# Shaping an antibody against a Bacillus group-specific protein

Our target is a Bacillus protein annotated as a group-specific protein, or possibly one domain of it.

Target sequence: MDQDKERRIGVLTEMLKDKIESIEKRNATHVYDEVNEAFGKHMAFILSKEEFSHFTVADLKPVSDVLVDFQNRYSKRCEV

The site is mostly helical. It includes a stretch with several charged residues, from loop residue D33 through E37 to K41, and a more hydrophobic stretch from V57 to F70. Our binder is an antibody Fv.

Starting design: VH: EVQLVESGGGLVQPGGSLRLSCAASGFYIFLFKMVWVRQAPGKGLEWVAFIRLDENQKYYADTMKGRFTISRDNSKNTLYLQMNSLRAEDTAVYYCTRGLVFGYTLDVWGQGTLVTVSS VL: DIQMTQSPSSLSASVGDRVTITCSASSSVRSIYWYQQKPGKSPKPWIYRTSNLESGVPSRFSGSGSGTDFTLTISSLQPEDFATYYCQHQSYSSLTFGQGTKVEIK

A model of the two together, with the target as the first chain:
């Protein structure tokens, strides 16, 4: 992965980790659910931006790893 | 633009097999939960299967009991549904749809592909 | 798995009427989702997290409820609201739709 791709992935990964940490710090079920859906819609928008169109699956694995980890924790907590 | 396009539907005999494909554009399928939903003629929506971002996490409706397999090919940005041991009651339009990672909205739907199981 | 039961299965109402559709879960859930489907078309997201309207959904629609009982209400029915409405719930390992409520304008 070239240096520009690595830097852009790093920025995106840190943004995701910061947002997740902010959600978890509030630890309020109602606020947590609302922020999750809005954040999910925002994420869907960001990840469709043309600036990532040249990235491979391997390039995006760090982003995927952060999302997998959070989805597993989130889904178990909000199963009901 | 974000789009899902299903293909591979058709006429098949009972006991037969069919593989449906769902080609995604405008986003990477491996960053989302991907879902198959079907609708028999004149009937309601019925969930078939979903695959999480971790592709080993696959879940199926009970009525599909080991007959259907969901999978994806990340390099082709394509979701699949392998359907085996088909029965008349599997006749339906099959939709693929995209689920959010955070939240549960199914926000993008394909137009569907028709599967007809008949002698 | 949680089962979702909608009532009524279908209804006919006049333009301007207040319409209420109910969705009952087999056990307590945190929230549910609503989808609109017009004949020959794919479903559209309509209401998320029980009460939040999707972008472009008219303000005459509202959602409410908690626990096992949820509603979708149309305050003044319009001709373009003719559709079938589905409630839905998801868990970690499953996804369930209600059987649908067909709204006819008469």
């Amino acid at each position: 992965m070239d240096q520009d791709k690595e830097r852009r992935i790093g920025v995106l990964t840190e943004m995701l980790k910061d947002k997740i940490e902010s959600i978890e710090k509030r630890n309020a079920t109602h606020v947590y659910d609302e922020v999750n859906e809005a954040f999910g819609k925002h994420m869907a928008f960001i990840l469709s931006k043309e600036e990532f169109s040249h990235f491979t699956v391997a390039d995006l694995k760090p982003v995927s790893d952060v999302l997998v980890d959070f989805q597993n924790r989130y889904s178990k907590r909000c199963e009901v | 633009e974000v789009q899902l396009v299903e293909s591979g539907g058709g006429l098949v005999q009972p006991g037969g097999s069919l593989r449906l494909s769902c080609a995604a554009s405008g986003f990477y399928i491996f960053l989302f939960k991907m879902v198959w939903v079907r609708q028999a003629p004149g009937k309601g929506l019925e969930w078939v299967a979903f695959i999480r971002l971790d592709e080993n996490q696959k879940y199926y409706a009970d009525t599909m009991k080991g007959r259907f397999t969901i999978s994806r090919d990340n390099s082709k940005n394509t979701l699949y549904l392998q359907m085996n041991s088909l029965r008349a009651e599997d006749t339906a339009v099959y939709y693929c749809t995209r689920g959010l990672v955070f939240g549960y909205t199914l926000d993008v739907w394909g137009q569907g592909t028709l599967v007809t199981v008949s002698s | 798995d949680i089962q979702m039961t909608q009532s009524p299965s279908s209804l006919s109402a006049s333009v301007g009427d207040r319409v209420t559709i109910t969705c009952s879960a087999s056990s307590s859930v945190r929230s549910i989702y609503w989808y609109q489907q017009k004949p020959g078309k794919s479903p559209k997201p309509w209401i998320y997290r029980t009460s939040n309207l999707e972008s472009g959904v008219p303000s005459r629609f509202s959602g409410s409820g908690s626990g096992t009982d949820f509603t979708l209400t149309i305050s003044s029915l319009q001709p373009e609201d003719f559709a079938t409405y589905y409630c839905q719930h998801q868990s970690y390992s499953s996804l369930t739709f209600g059987q649908g409520t067909k709204v006819e304008i008469k």

Numbering is sequential along each chain. Antibody residues are labelled heavy or light, and unlabelled residues belong to the target. Every structure and outcome here comes from a prediction model, and nothing is measured. Each variant is built on the best design so far, which we call the reference, and is compared with it.

## The heavy loops and the helix around E37

We begin with heavy F30→L, Q57→N, L100→S and Y104→F, and the variant scores below the reference. Heavy L30 keeps L60 and S64 but no longer reaches V57, and heavy N57 drops the hydrogen bond to N72. Where heavy L100 lay against E37, G40 and K41, serine only grazes G40. Heavy F104 retains the backbone hydrogen bond to E37. Shorter side chains plausibly leave gaps, though we cannot single one out.

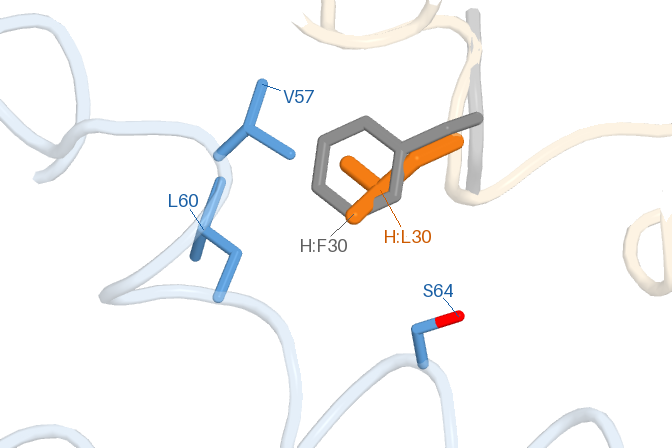
Heavy F30→L beside V57, L60 and S64, with the old side chain in gray, the new one in orange and target residues in blue. Throughout, dashed lines are the polar contacts of just the one model drawn; the text follows the consensus of the predictions, so the two can differ.

Next come heavy Y104→T and T105→V, which score far below the reference. Both original residues hydrogen-bond to E37 through their backbones, and heavy T105 adds a side-chain bond that valine cannot make. That loss may matter, but the model cannot place this variant reliably, so its contacts are unknown.

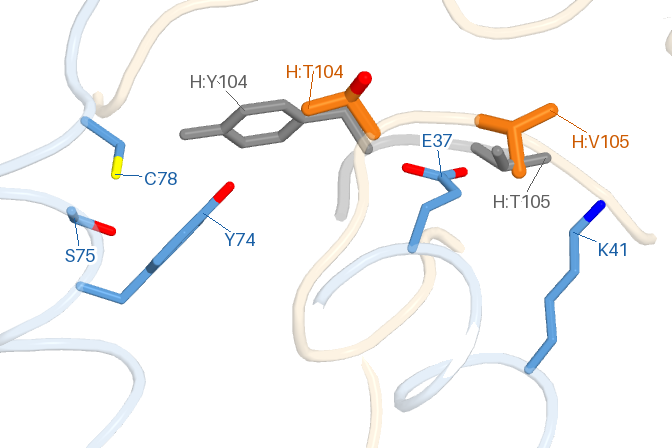
Heavy Y104→T and T105→V, drawn with E37, K41, Y74, S75 and C78.

Heavy F32→L with light Y48→F is predicted to destabilize the complex severely. In the reference, heavy F32 rests on A44, and light Y48, a framework residue, on E37 and K41. We remove an aromatic ring from one and a hydroxyl from the other, and again get no trustworthy arrangement to inspect.

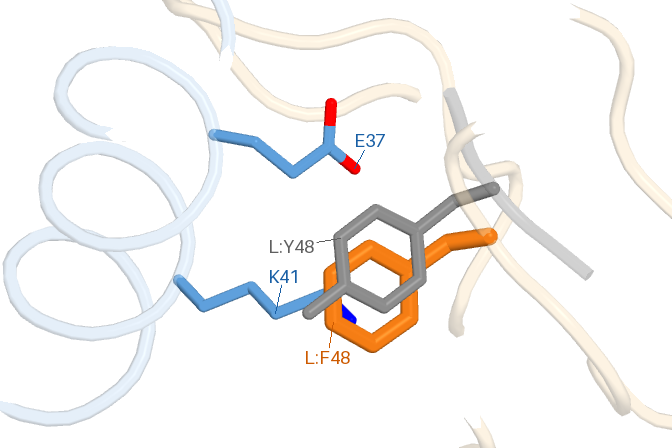
Light Y48→F with E37 and K41.

## Heavy CDR1 and the neighbouring loops

With heavy Y28→P and light Y92→V, predicted binding is improved. Proline gives up the tyrosine's hydrogen bonds to the backbone of F52, S53 and F55, yet stays against L60. Light V92 still touches S75, and heavy V101 gains a backbone bond to Q71. The contacts hardly explain the gain, though proline may usefully stiffen its loop. Both edits enter the reference.

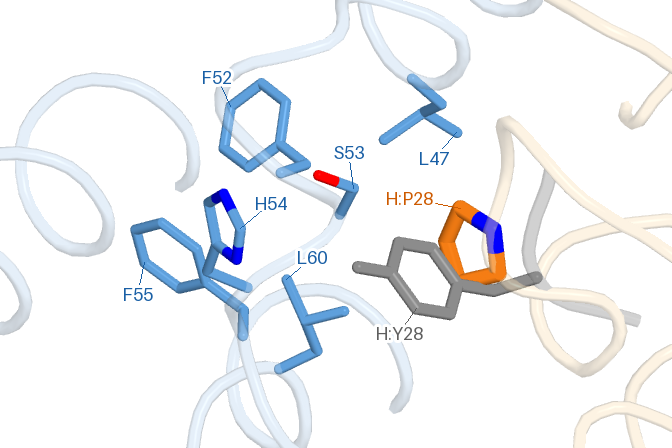
Heavy Y28→P near L47, F52, S53, F55 and L60.

Now take heavy R98→E and Y104→F, both in CDR3. The predicted effect is strongly negative. Heavy R98 had hydrogen-bonded to S48, and glutamate is shorter and opposite in charge. Phenylalanine could in principle keep the backbone bond to E37, but the modelled complex is too uncertain to tell.

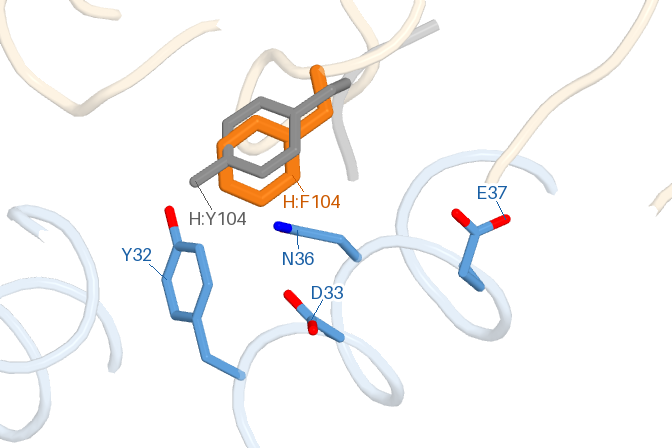
Heavy Y104→F with Y32, D33, N36 and E37.

## The two CDR2 loops and heavy CDR3

Heavy R52→Y plus light R49→Q comes out ahead in the prediction. Heavy Y52 keeps contact with Q71 and gives up a hydrogen bond to S75. Light R49 only rested on E37, whereas glutamine lies along D33, E34 and E37, hydrogen-bonding to E37 and the Y32 backbone. A neutral amide can both donate and accept hydrogen bonds, which may suit this spot despite its acidity. We carry both edits forward.

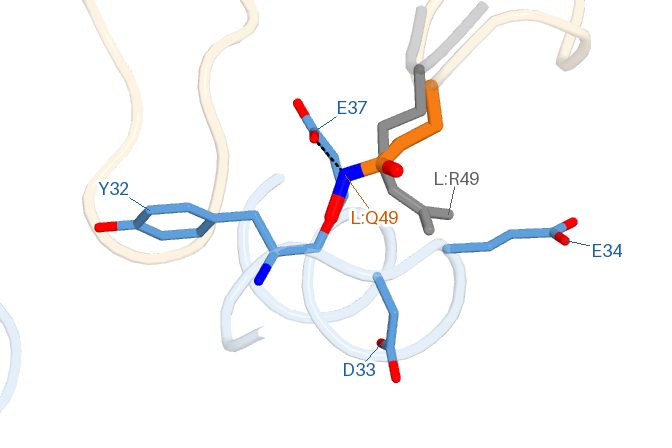
Light R49→Q among Y32, D33, E34 and E37.

For heavy G103→L and D107→N, predicted binding is sharply reduced. The glycine sat lightly by Y32 and E37, while leucine presses on E37, G40 and K41, and heavy L100 loses K41. Heavy N107 gives up a faint contact with A44. Added bulk may crowd the loop, or the lost charge may matter.

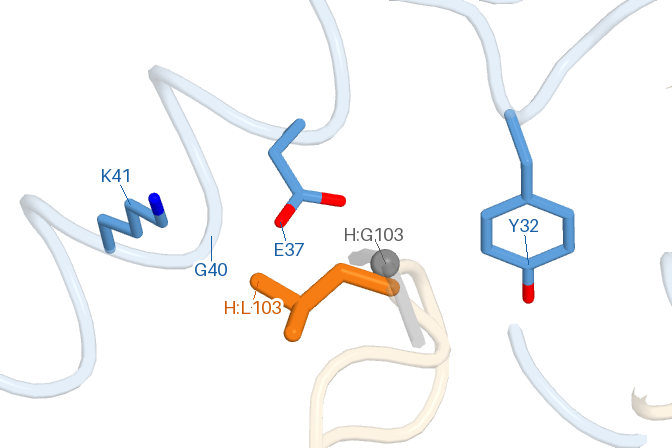
Heavy G103→L with Y32, E37, G40 and K41.

## Across both chains

This variant combines heavy F30→L and V101→I with light N52→H and V92→H, and it scores above the reference. Heavy L30 now covers V57, L60 and S64 just as phenylalanine did, so the same edit has appeared in both a loss and a gain. Heavy I101 keeps a backbone bond to Y32 and trades Q71 for L67, a natural hydrophobic partner. Light H52 stays on E34, and light H92 moves from Y74 to S75 and E79.

Meanwhile, heavy F102 reaches L16 and forms a backbone-to-backbone bond with E37. Better seating of CDR3 is a plausible explanation, and the whole set joins the reference.

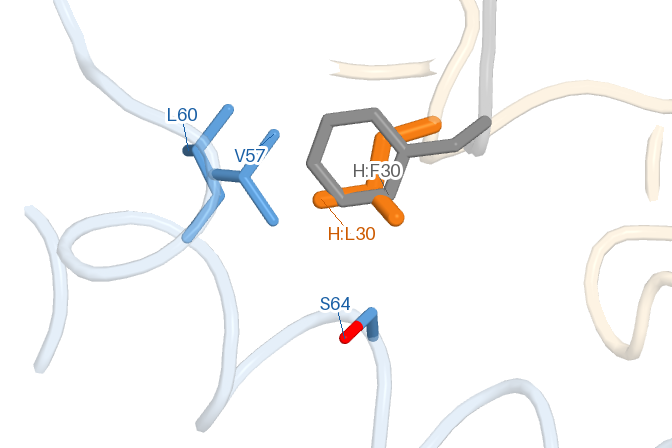
Heavy F30→L against V57, L60 and S64.

Heavy P28→Y and light Q49→R restore two starting residues, and the variant falls far behind in the prediction. The tyrosine regains its bonds to the backbone of F52, S53 and F55. The arginine bonds to the backbone of Y32 and D33 but loses the bond to E37. Elsewhere, heavy V2, F27 and R98 all let go of S48. Attractive local bonds may come at the expense of the wider fit.

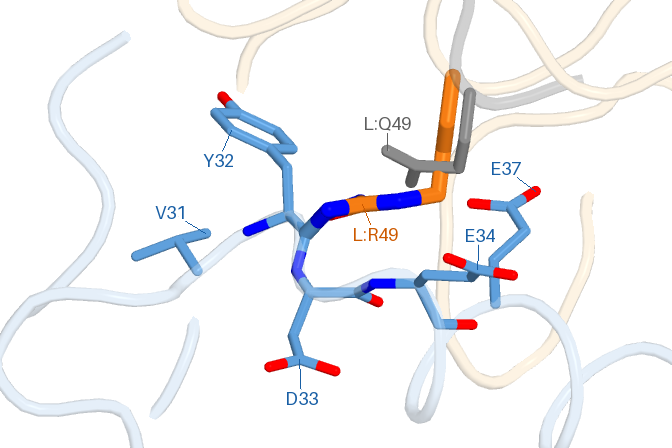
Light Q49→R with V31, Y32, D33, E34 and E37.

## Around heavy position 102

With heavy L31→F and F102→L, predicted binding is essentially unchanged, and the reference stays. Heavy F31 keeps L47, L60, V63 and S64 and adds L67. Heavy F102 had filled a hydrophobic pocket including L16, I20, I23, F39, L67 and F70. Leucine keeps F39 and F70 but otherwise shifts toward N36 and Y74. Each edit may be tolerated, or their effects may cancel.

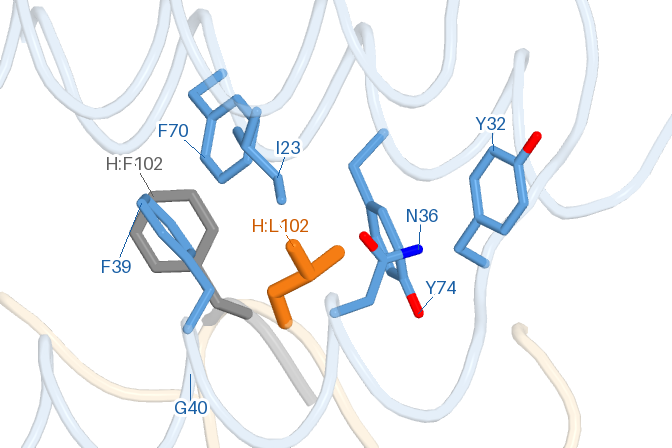
Heavy F102→L with I23, N36, F39, G40, F70 and Y74.

Heavy L30→P and F102→H, together with light Y48→I and S93→R, score far below the reference. Heavy P30 leaves V57, L60 and S64. Heavy H102 hydrogen-bonds to N36 but abandons L16, I20, I23 and L67. Light I48 loses K41, and light R93 finds no stable partner where serine brushed E79. Lost nonpolar packing probably contributes, spread over several edits.

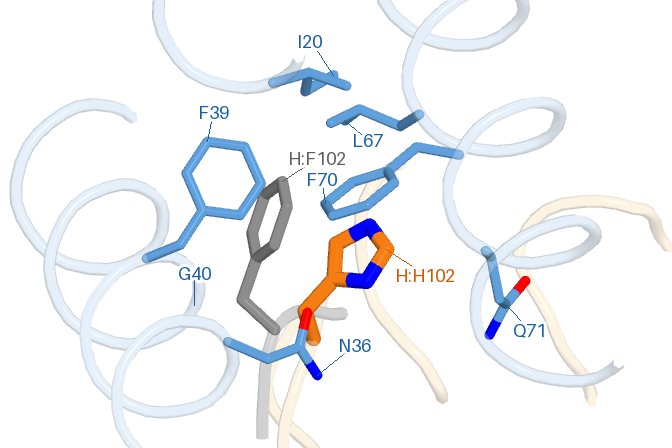
Heavy F102→H with I20, N36, F39, G40, L67, F70 and Q71.

## The polar surface from H30 to S48

Here we have heavy L100→H and Y104→M with light Q49→N and H92→L. The predicted effect is about neutral, so none is retained. Heavy H100 loses K41 but hydrogen-bonds to E37. Heavy M104 preserves both the contact with Y32 and the backbone bond to E37, suggesting that a ring is not essential there. Light N49 switches its hydrogen bonding to E34, and light L92 trades E79 for Y74.

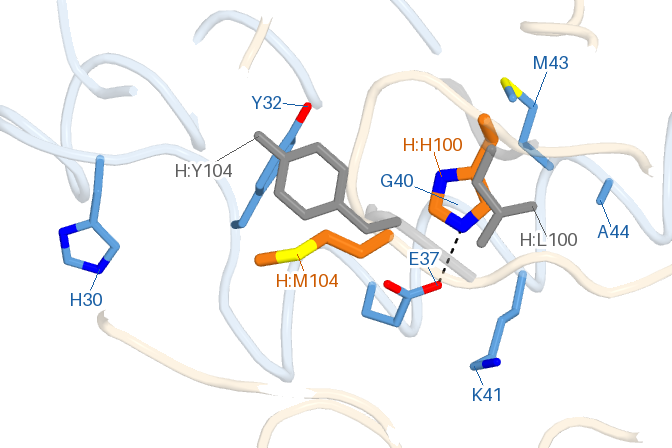
Heavy L100→H and Y104→M with H30, Y32, E37, G40, K41 and A44.

Heavy R98→Q with light R30→S comes out behind in the prediction. Heavy Q98 loses the hydrogen bond to S48. Light R30 had packed on and bonded to H30, while serine only skims D33. Both edits remove length and positive charge, and either could be responsible.

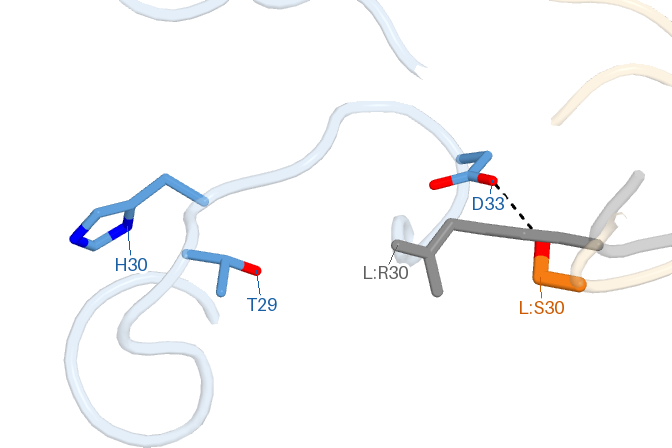
Light R30→S near T29, H30 and D33.

Heavy G103→D and D107→Y are predicted to destabilize the complex greatly. Heavy D103 makes only slight contact with K41 and brings negative charge into the neighbourhood of E37. Heavy Y107 packs on and hydrogen-bonds to K41, while heavy L100 loses both E37 and K41. The loop may depend on its glycine or its original aspartate, but both variants at these positions change them together.

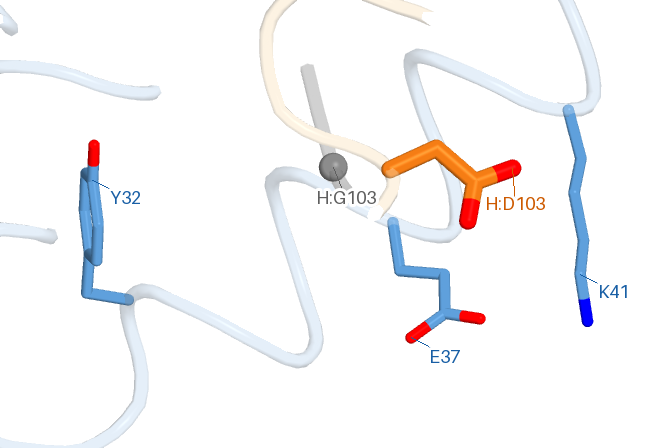
Heavy G103→D with Y32, E37 and K41.

## The pocket and the edges of the site

For heavy G26→E and F102→W with light Y48→Q and S93→K, predicted binding is reduced. Heavy W102 occupies the pocket and adds K19 and V31, but loses G40 and the backbone bond to E37. Light Q48 barely reaches E37 and K41, where tyrosine packed. Heavy E26 and light K93 remain as peripheral as their predecessors. Any benefit from the larger ring is evidently not enough to carry this combination.

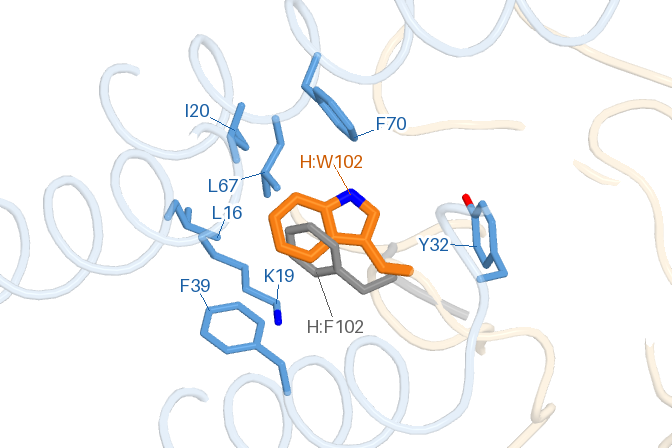
Heavy F102→W among L16, K19, I20, Y32, F39, L67 and F70.

## What this target wants

The best design overall carries heavy Y28→P, F30→L, R52→Y and V101→I, with light R49→Q, N52→H and Y92→H. It scores far above the start, and its interface is confidently predicted.

Final design: VH: EVQLVESGGGLVQPGGSLRLSCAASGFPILLFKMVWVRQAPGKGLEWVAFIYLDENQKYYADTMKGRFTISRDNSKNTLYLQMNSLRAEDTAVYYCTRGLIFGYTLDVWGQGTLVTVSS VL: DIQMTQSPSSLSASVGDRVTITCSASSSVRSIYWYQQKPGKSPKPWIYQTSHLESGVPSRFSGSGSGTDFTLTISSLQPEDFATYYCQHQSHSSLTFGQGTKVEIK

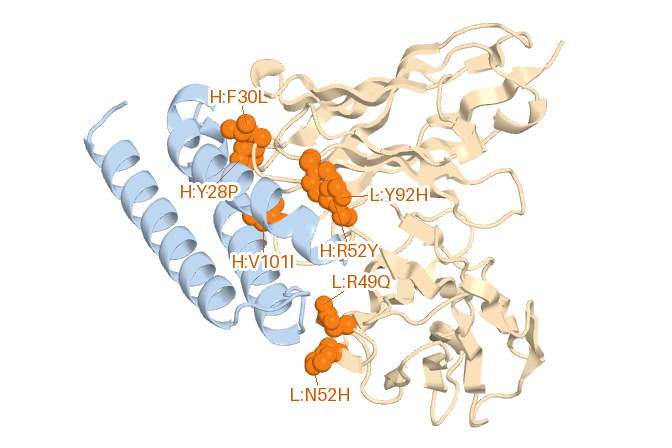
The whole final complex, with the target in pale blue, the binder in pale orange and side chains that differ from the start as orange spheres.

Since edits always arrive in groups, position-level lessons are inferences. The predictions favor hydrophobic side chains at heavy 30, 31 and 101 against the helix bearing L60 and L67, with proline at heavy 28. They favor phenylalanine at heavy 102 in the pocket by F39 and F70, although leucine holds level alongside heavy F31. Heavy F32 covers A44 and L47, and heavy Y52 meets Q71.

Around E37, they favor hydrogen bonds from heavy T105, the backbone of heavy 104, light Y33 and a neutral amide at light 49. Heavy 100 appears to need enough bulk to reach this helix. Light Y48 and E54 engage K41, heavy R98 holds S48, and light R30 holds H30.

The predictions argue against replacing light Y48, heavy R98 or the heavy G103 and D107 pair. They also disfavor combinations that put proline at heavy 30 and histidine in the pocket, or that return to heavy Y28 and light R49. Extra local contacts are a poor guide when the rest of the modelled interface loosens.